# Replacements in a minibinder against an Ead/Ea22-like protein

The target is an Ead/Ea22-like family protein from Enterobacteriaceae.

Target sequence: MTEKEQRTALRDEAAALLEQAEALLTELTDGYTEEKDGTFSACHPHNGFASVIRQISSLRKPLARAKV

Starting binder sequence: SKKEEEEEEKELAEEIKKLIENLREFIDDMEKHADHVEYAIEAGEIDEDEKKKLKDYVKDIKRLIKIMKKVIKALSKYLPLLLSA

Predicted complex (target, then binder):
């Protein structure tokens, strides 16, 4: 496997995992926040979800465009 | 231009470093969060429907932790390739 192919494979793997992570974080934020009841407030989602979503979202385009 | 490409790669590398650091802290927080929710399920007098919702939430948090660890691993492998000439 050439160095260029290795860089491309790693970039693409990271991009796919970031997409999965963002999707799950968004699902957790929207689903559990909107269905609030005593159960959800007892488990209070971590305050960092939105920040991590933004950081991942801002990174995805630059990563996908990175040259190999 | 070559100068613009080098600056973009440097900016990307810095953002990747920041994300890796933040994800490590986030994973630690999520592991503690999952533990606290599991403890609440065992300690509280919670009906079975509510227990199921909390157990599903814990499962989702654990799945999130798995994915985040994979993200860190993939980015950590890619970062040195981006920084090397």
């Amino acid at each position: 496997m050439t160095e260029k192919e290795q860089r491309t494979a790693l970039r693409d793997e990271a991009a796919a995992l970031l997409e999965q992570a963002e999707a799950l974080l968004t699902e957790l934020t929207d689903g559990y926040t909107e269905e609030k009841d005593g159960t959800f407030s007892a488990c209070h989602p971590h305050n960092g979800f939105a920040s991590v979503i933004r950081q991942i979202s801002s990174l995805r385009k630059p990563l996908a465009r990175a040259k190999v | 231009s070559k100068k613009e490409e080098e600056e973009e790669e440097k900016e990307l590398a810095e953002e990747i470093k920041k994300l890796i650091e933040n994800l490590r802290e986030f994973i630690d927080d999520m592991e503690k969060h999952a533990d606290h929710v599991e403890y609440a399920i065992e300690a509280g007098e919670i009906d079975e429907d509510e227990k199921k919702k909390l157990k599903d939430y814990v499962k989702d948090i654990k799945r999130l932790i798995k994915i985040m660890k994979k993200v860190i691993k993939a980015l950590s492998k890619y970062l040195p390739l981006l920084l090397s000439a």

All structures and binding outcomes described here come from computation, not from experiment.

## L12I + H33I + V37A + I61T

Computed binding is about the same as for the starting binder, which remains the baseline. In the binder's first helix, I12 keeps leucine's contact with target P62 but loses target L63, while I33 packs against target H46, which histidine only grazed. Binder positions 37 and 61 had little contact to lose.

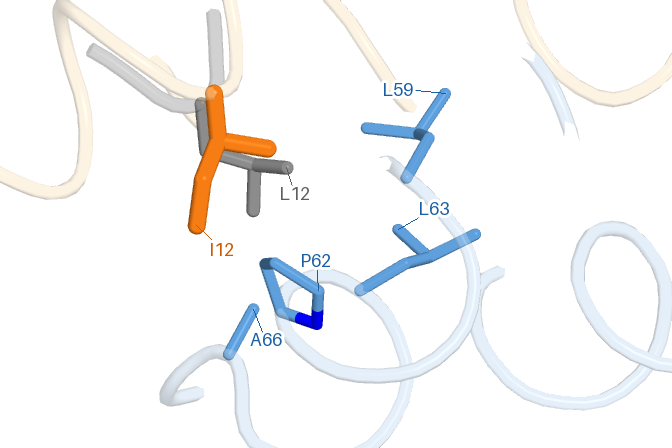
L12I beside target L59, P62, L63 and A66, with the old side chain gray, the new one orange and target residues blue. The close-ups each come from a single predicted structure, whose polar contacts are dashed; the text counts only contacts that most of the models share.

## E50D + L64F + M68N + L81M

These second-helix replacements bring a large predicted loss. Polar N68 gives up methionine's packing against target A21 and L25. D50 hydrogen-bonds to target T39 but brings its negative charge close to target D37. Either change could be costly, whereas F64 and M81 keep their predecessors' partners.

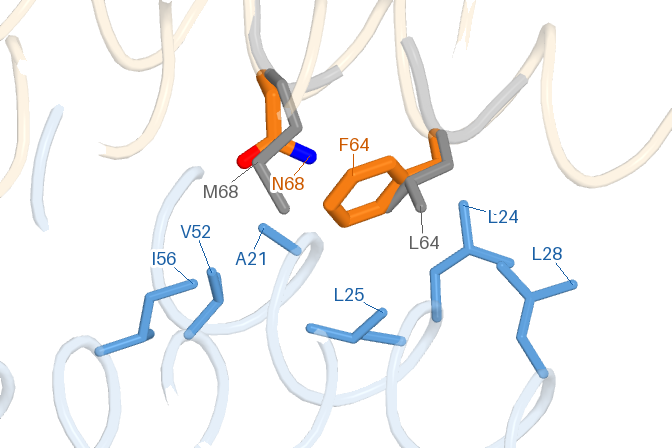
L64F and M68N with target A21, L24, L25, L28, V52 and I56.

## K18G + L19V + H33F + L82F

Predicted affinity decreases. In the first helix, the shorter V19 trades target Q55 for L59, and F33 packs against target C43. G18 has no steady target contact, and F82 only brushes target A66. Glycine may also destabilize the helix, though no single cause is isolated.

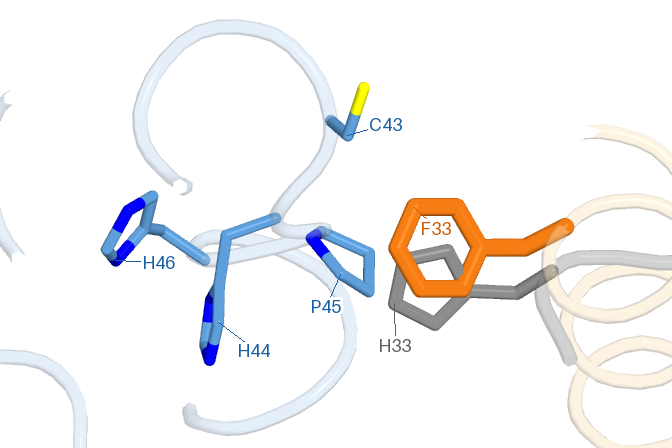
H33F with target C43, H44, P45 and H46.

## M30F + L54F + Y57D + L75V

Computed binding goes down. In the second helix, Y57 lay against target L28, Y32 and C43; D57 reaches only Y32, and a new hydrogen bond there may not compensate for the missing ring. F54 shifts from target C43 to S41 and A42, F30 loses target H46, and V75 retreats from target A14.

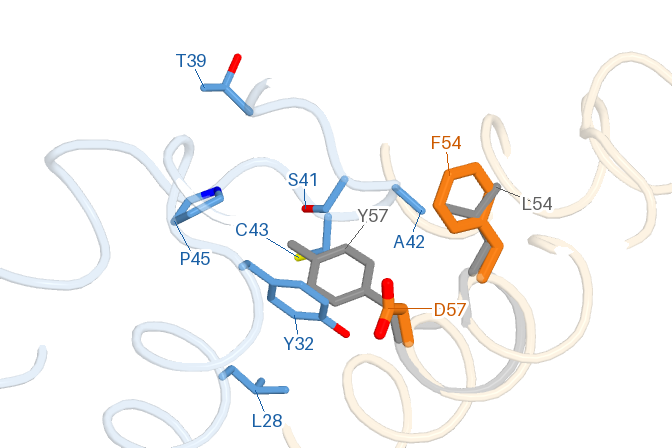
Y57D and L54F with target L28, Y32, S41, A42 and C43.

## V37L + D60Y

Predicted affinity is essentially unchanged, and the baseline stands. Y60, in the second helix, still packs against target L28 but lacks aspartate's hydrogen bond to target Y32, so that bond appears dispensable in this design. Binder L37 makes only glancing contact with target C43.

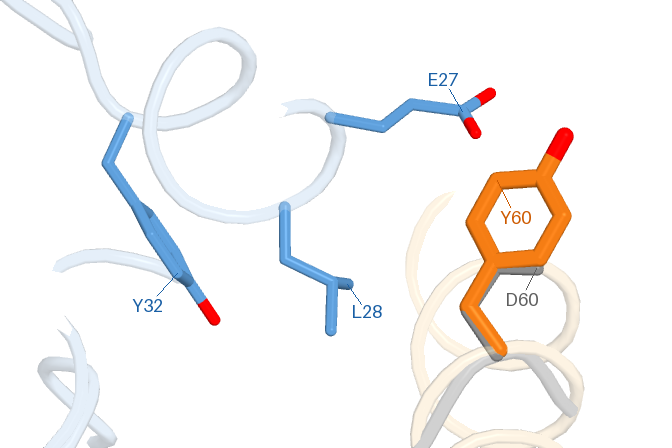
D60Y with target E27, L28 and Y32.

## V71L + A85L

This pair gives a predicted gain and becomes the baseline. In the second helix, L71 retains valine's contacts with target L17 and L18 and extends to A14, plausibly filling this nonpolar surface better. The terminal L85 only skims target R7, making L71 the likelier contributor, although neither is tested alone.

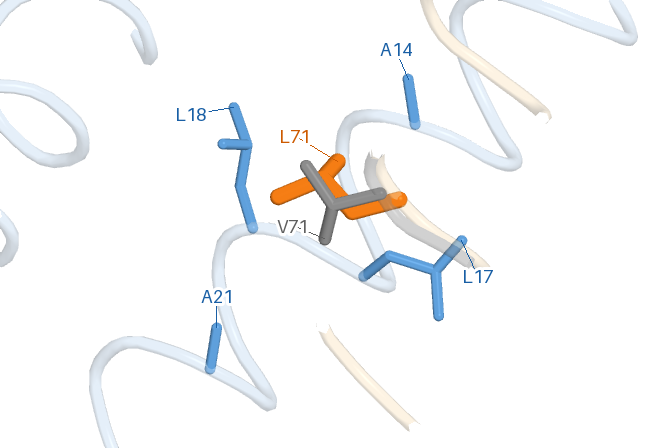
V71L with target A14, L17, L18 and A21.

## L19I + E50W + L64I + A74L

Computed binding goes down sharply. I19 and I64 keep the same target partners, W50 reaches target F40, and L74 adds target L17 while binder K70 loses it. These contacts do not explain so large a loss. Leucine may crowd the site that alanine occupied against target E13 and A14.

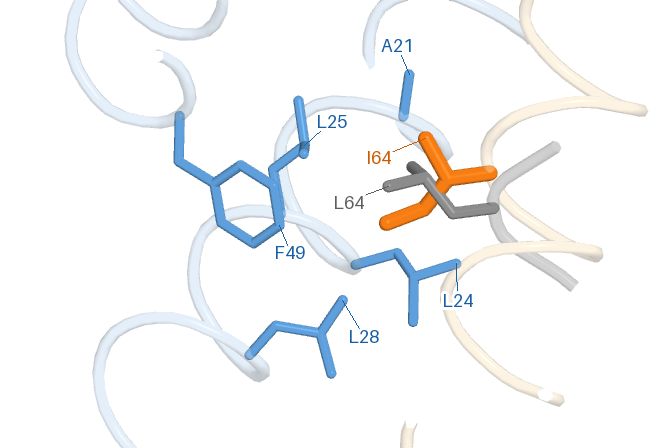
L64I with target A21, L24, L25, L28 and F49.

## E50F + Y57F + L64V + I67T

Predicted affinity increases, and all four second-helix replacements join the baseline. F50 packs against target T39 and F40, where glutamate made no steady contact. F57 keeps target Y32 and exchanges L28 for A42 and C43. The smaller V64 still meets target L24 and L25, while T67 keeps target A21 and moves from Q20 to L24.

Binder D60 also packs against and hydrogen-bonds to target Y32. Better coverage of the target from Y32 to C43 may underlie the gain, but the credit belongs to the set.

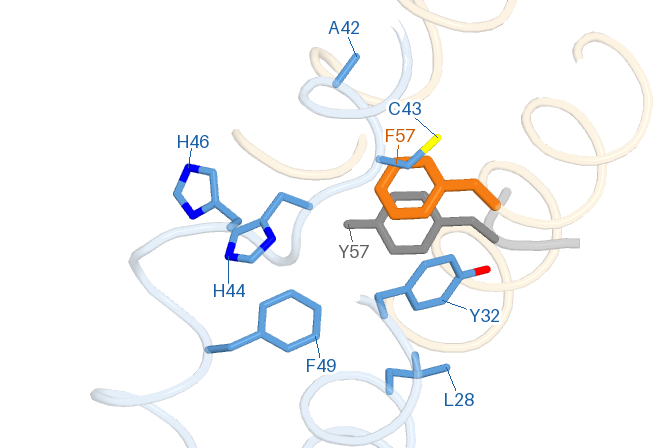
Y57F with target L28, Y32, A42, C43 and F49.

## E9S + L19K + F50A + K70R

The result is a predicted loss. A50 no longer reaches target T39 or F40. In the first helix, K19 keeps target Q55 and L59 but loses I56, placing a charge beside a largely nonpolar patch. Both plausibly contribute. R70 retains target L17, and S9 forfeits only a faint contact with target K67.

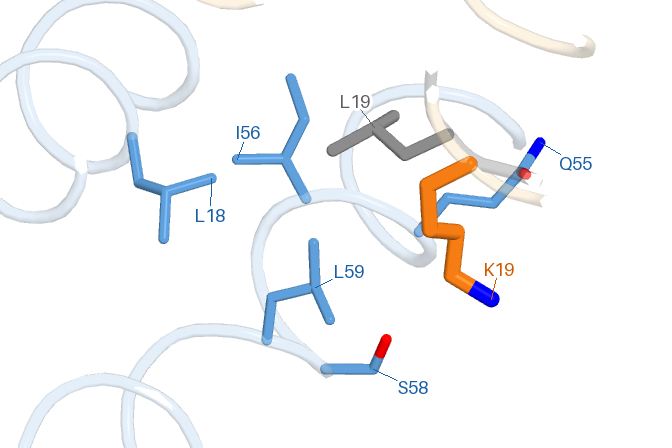
L19K with target L18, Q55, I56, S58 and L59.

## D56S + Y78N

Computed binding holds roughly steady, and neither replacement is kept. Late in the second helix, Y78 packed against target L10, R11 and L63 and hydrogen-bonded to the backbone of target K67. N78 instead bonds to the backbone of target L10 and R11, which may offset the lost packing. S56, like aspartate, only grazes target Y32.

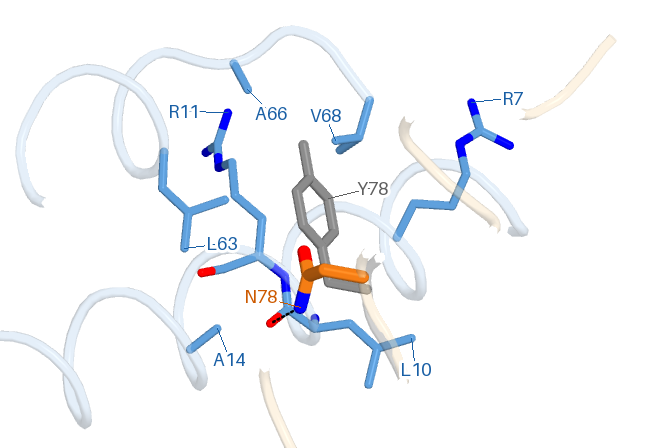
Y78N with target R7, L10, R11, A14 and L63.

## E5L + N22H + F50L + M68Q

There is no clear predicted gain or loss, so the baseline stays. In the first helix, H22 preserves the hydrogen bond to target Q55 and packs against target S51 and V52, while L5 gives up the salt bridge to target K67. L50 keeps target T39. Q68 loosens the packing on target A21 and L25, suggesting that the earlier N68 design may have suffered from more than polarity at this position.

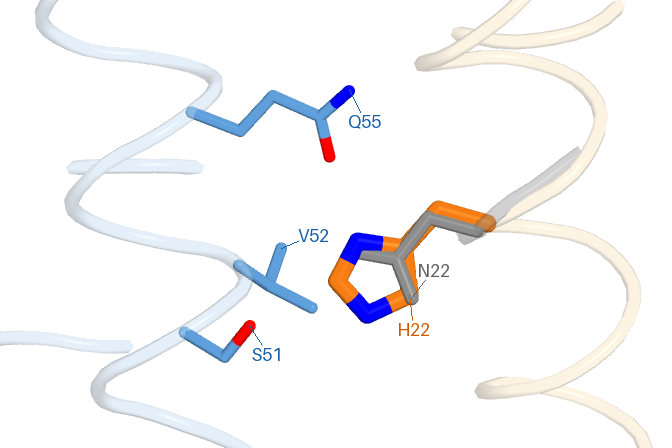
N22H with target S51, V52 and Q55.

## D60V + V64L

Predicted affinity decreases with this second-helix pair. V60 packs against target E27 and L28 but loses both the packing and the hydrogen bond with target Y32. The restored L64 meets target L24 and L25 just as valine does, which makes position 60 the stronger suspect.

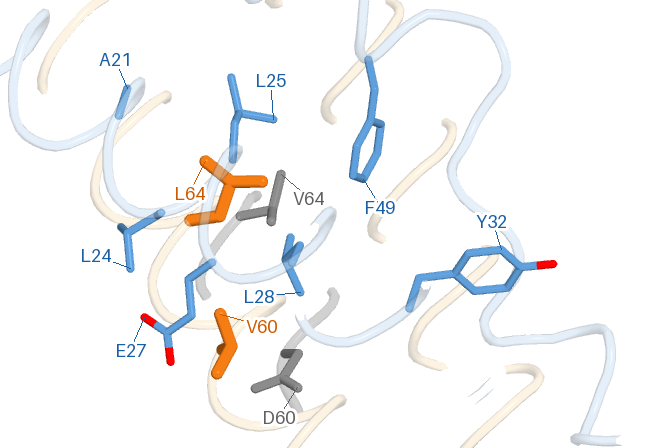
V64L and D60V with target L24, L25, E27, L28 and Y32.

## D60V + K77L

A large predicted loss follows. L77, in the second helix, keeps lysine's contact with target L10, whereas V60 again leaves target Y32. Binder V64 also loses target L25 and binder L81 loses target L10, suggesting a shift along the helix.

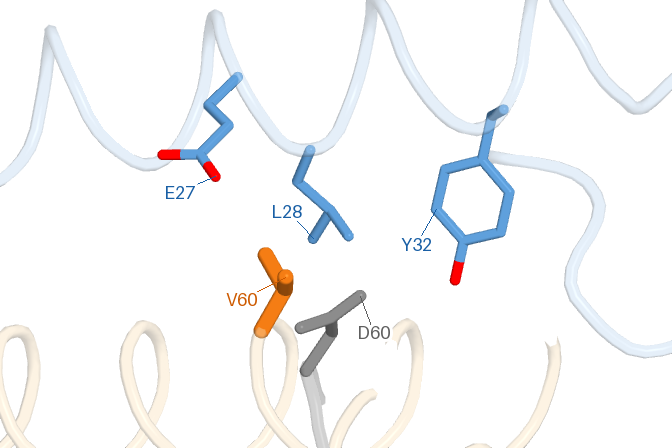
D60V with target E27, L28 and Y32.

## E15L + D60V

Computed binding goes down steeply. In the first helix, L15 meets target L59 as glutamate did. V60 once more lacks target Y32, and binder V64 loses target L25.

The recurring losses implicate D60V, although it never appears alone. Because D60Y was tolerated in an earlier baseline, the missing hydrogen bond may be only part of the reason; valine's branched shape may also fit this helical site poorly.

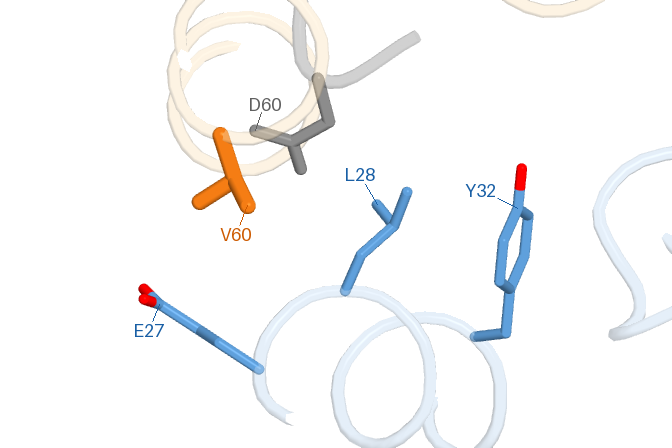
D60V with target E27, L28 and Y32.

## E5P + A74S

Predicted affinity changes little, leaving the baseline in place. S74, in the second helix, stays small and hydrogen-bonds to target E13 and the backbone of target A14. Near the binder's N terminus, P5 drops the salt bridge to target K67, which again appears dispensable.

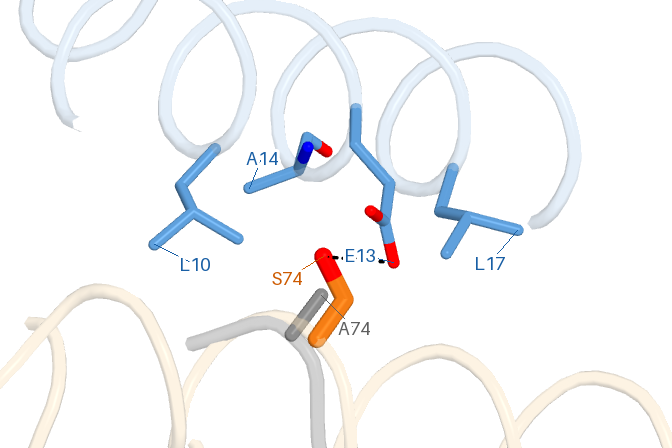
A74S with target L10, E13, A14 and L17.

## E5N + E9Q + F50L + R63Y

Computed binding stays about level, and nothing is carried forward. In the second helix, L50 keeps target F40 but not T39, and Y63 packs against target L24 as arginine did. N5 touches target K67 without a salt bridge, while Q9 remains marginal.

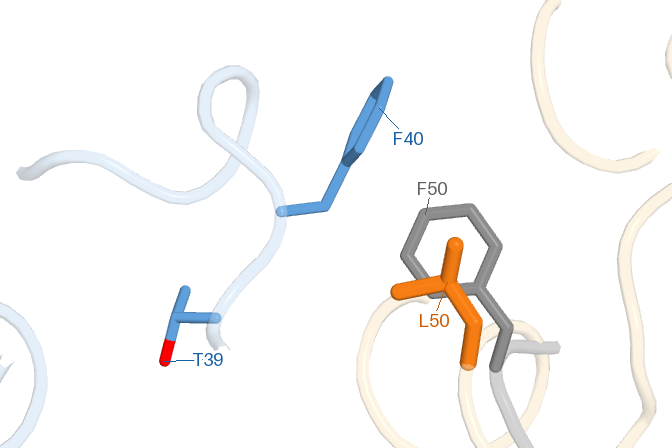
F50L with target T39 and F40.

## Final design and target preferences

The best design by predicted binding combines V71L + A85L with E50F + Y57F + L64V + I67T, and its modelled interface is a confident one.

Final binder sequence: SKKEEEEEEKELAEEIKKLIENLREFIDDMEKHADHVEYAIEAGEIDEDFKKKLKDFVKDIKRVIKTMKKLIKALSKYLPLLLSL

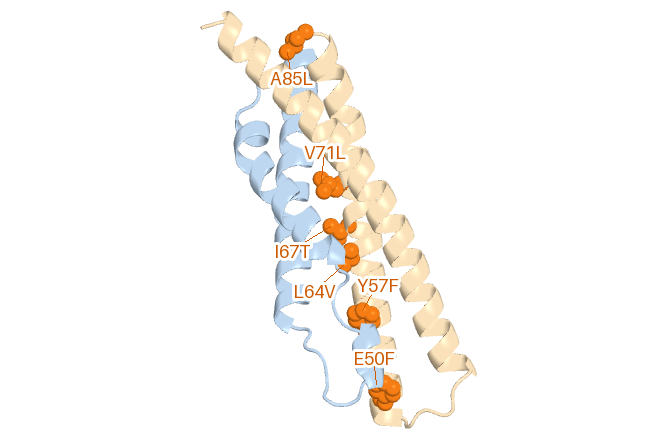
The final complex, with the target pale blue, the binder pale orange and side chains that differ from the start as orange spheres.

The predictions favor a largely nonpolar binding face, although most evidence comes from combined replacements. On the binder's second helix, they favor leucine at 71 against target L17 and L18, compact V64 and T67 against target L24, and phenylalanine at 57 against target Y32, A42 and C43. Position 50 suits phenylalanine or leucine against target T39 and F40. Aspartate at 60 pairs well with target Y32, and position 74 accommodates alanine or serine.

On the first helix, L19 is best retained against target Q55, I56 and L59. F26, never varied, and M30 cover target F49, while asparagine or histidine at 22 bonds to target Q55. Binder positions 5, 63 and 78 appear more tolerant.

The predictions argue most consistently against valine at 60. More tentatively, they disfavor aspartate at 50 or 57, alanine or tryptophan at 50, lysine at 19, asparagine at 68 and leucine at 74.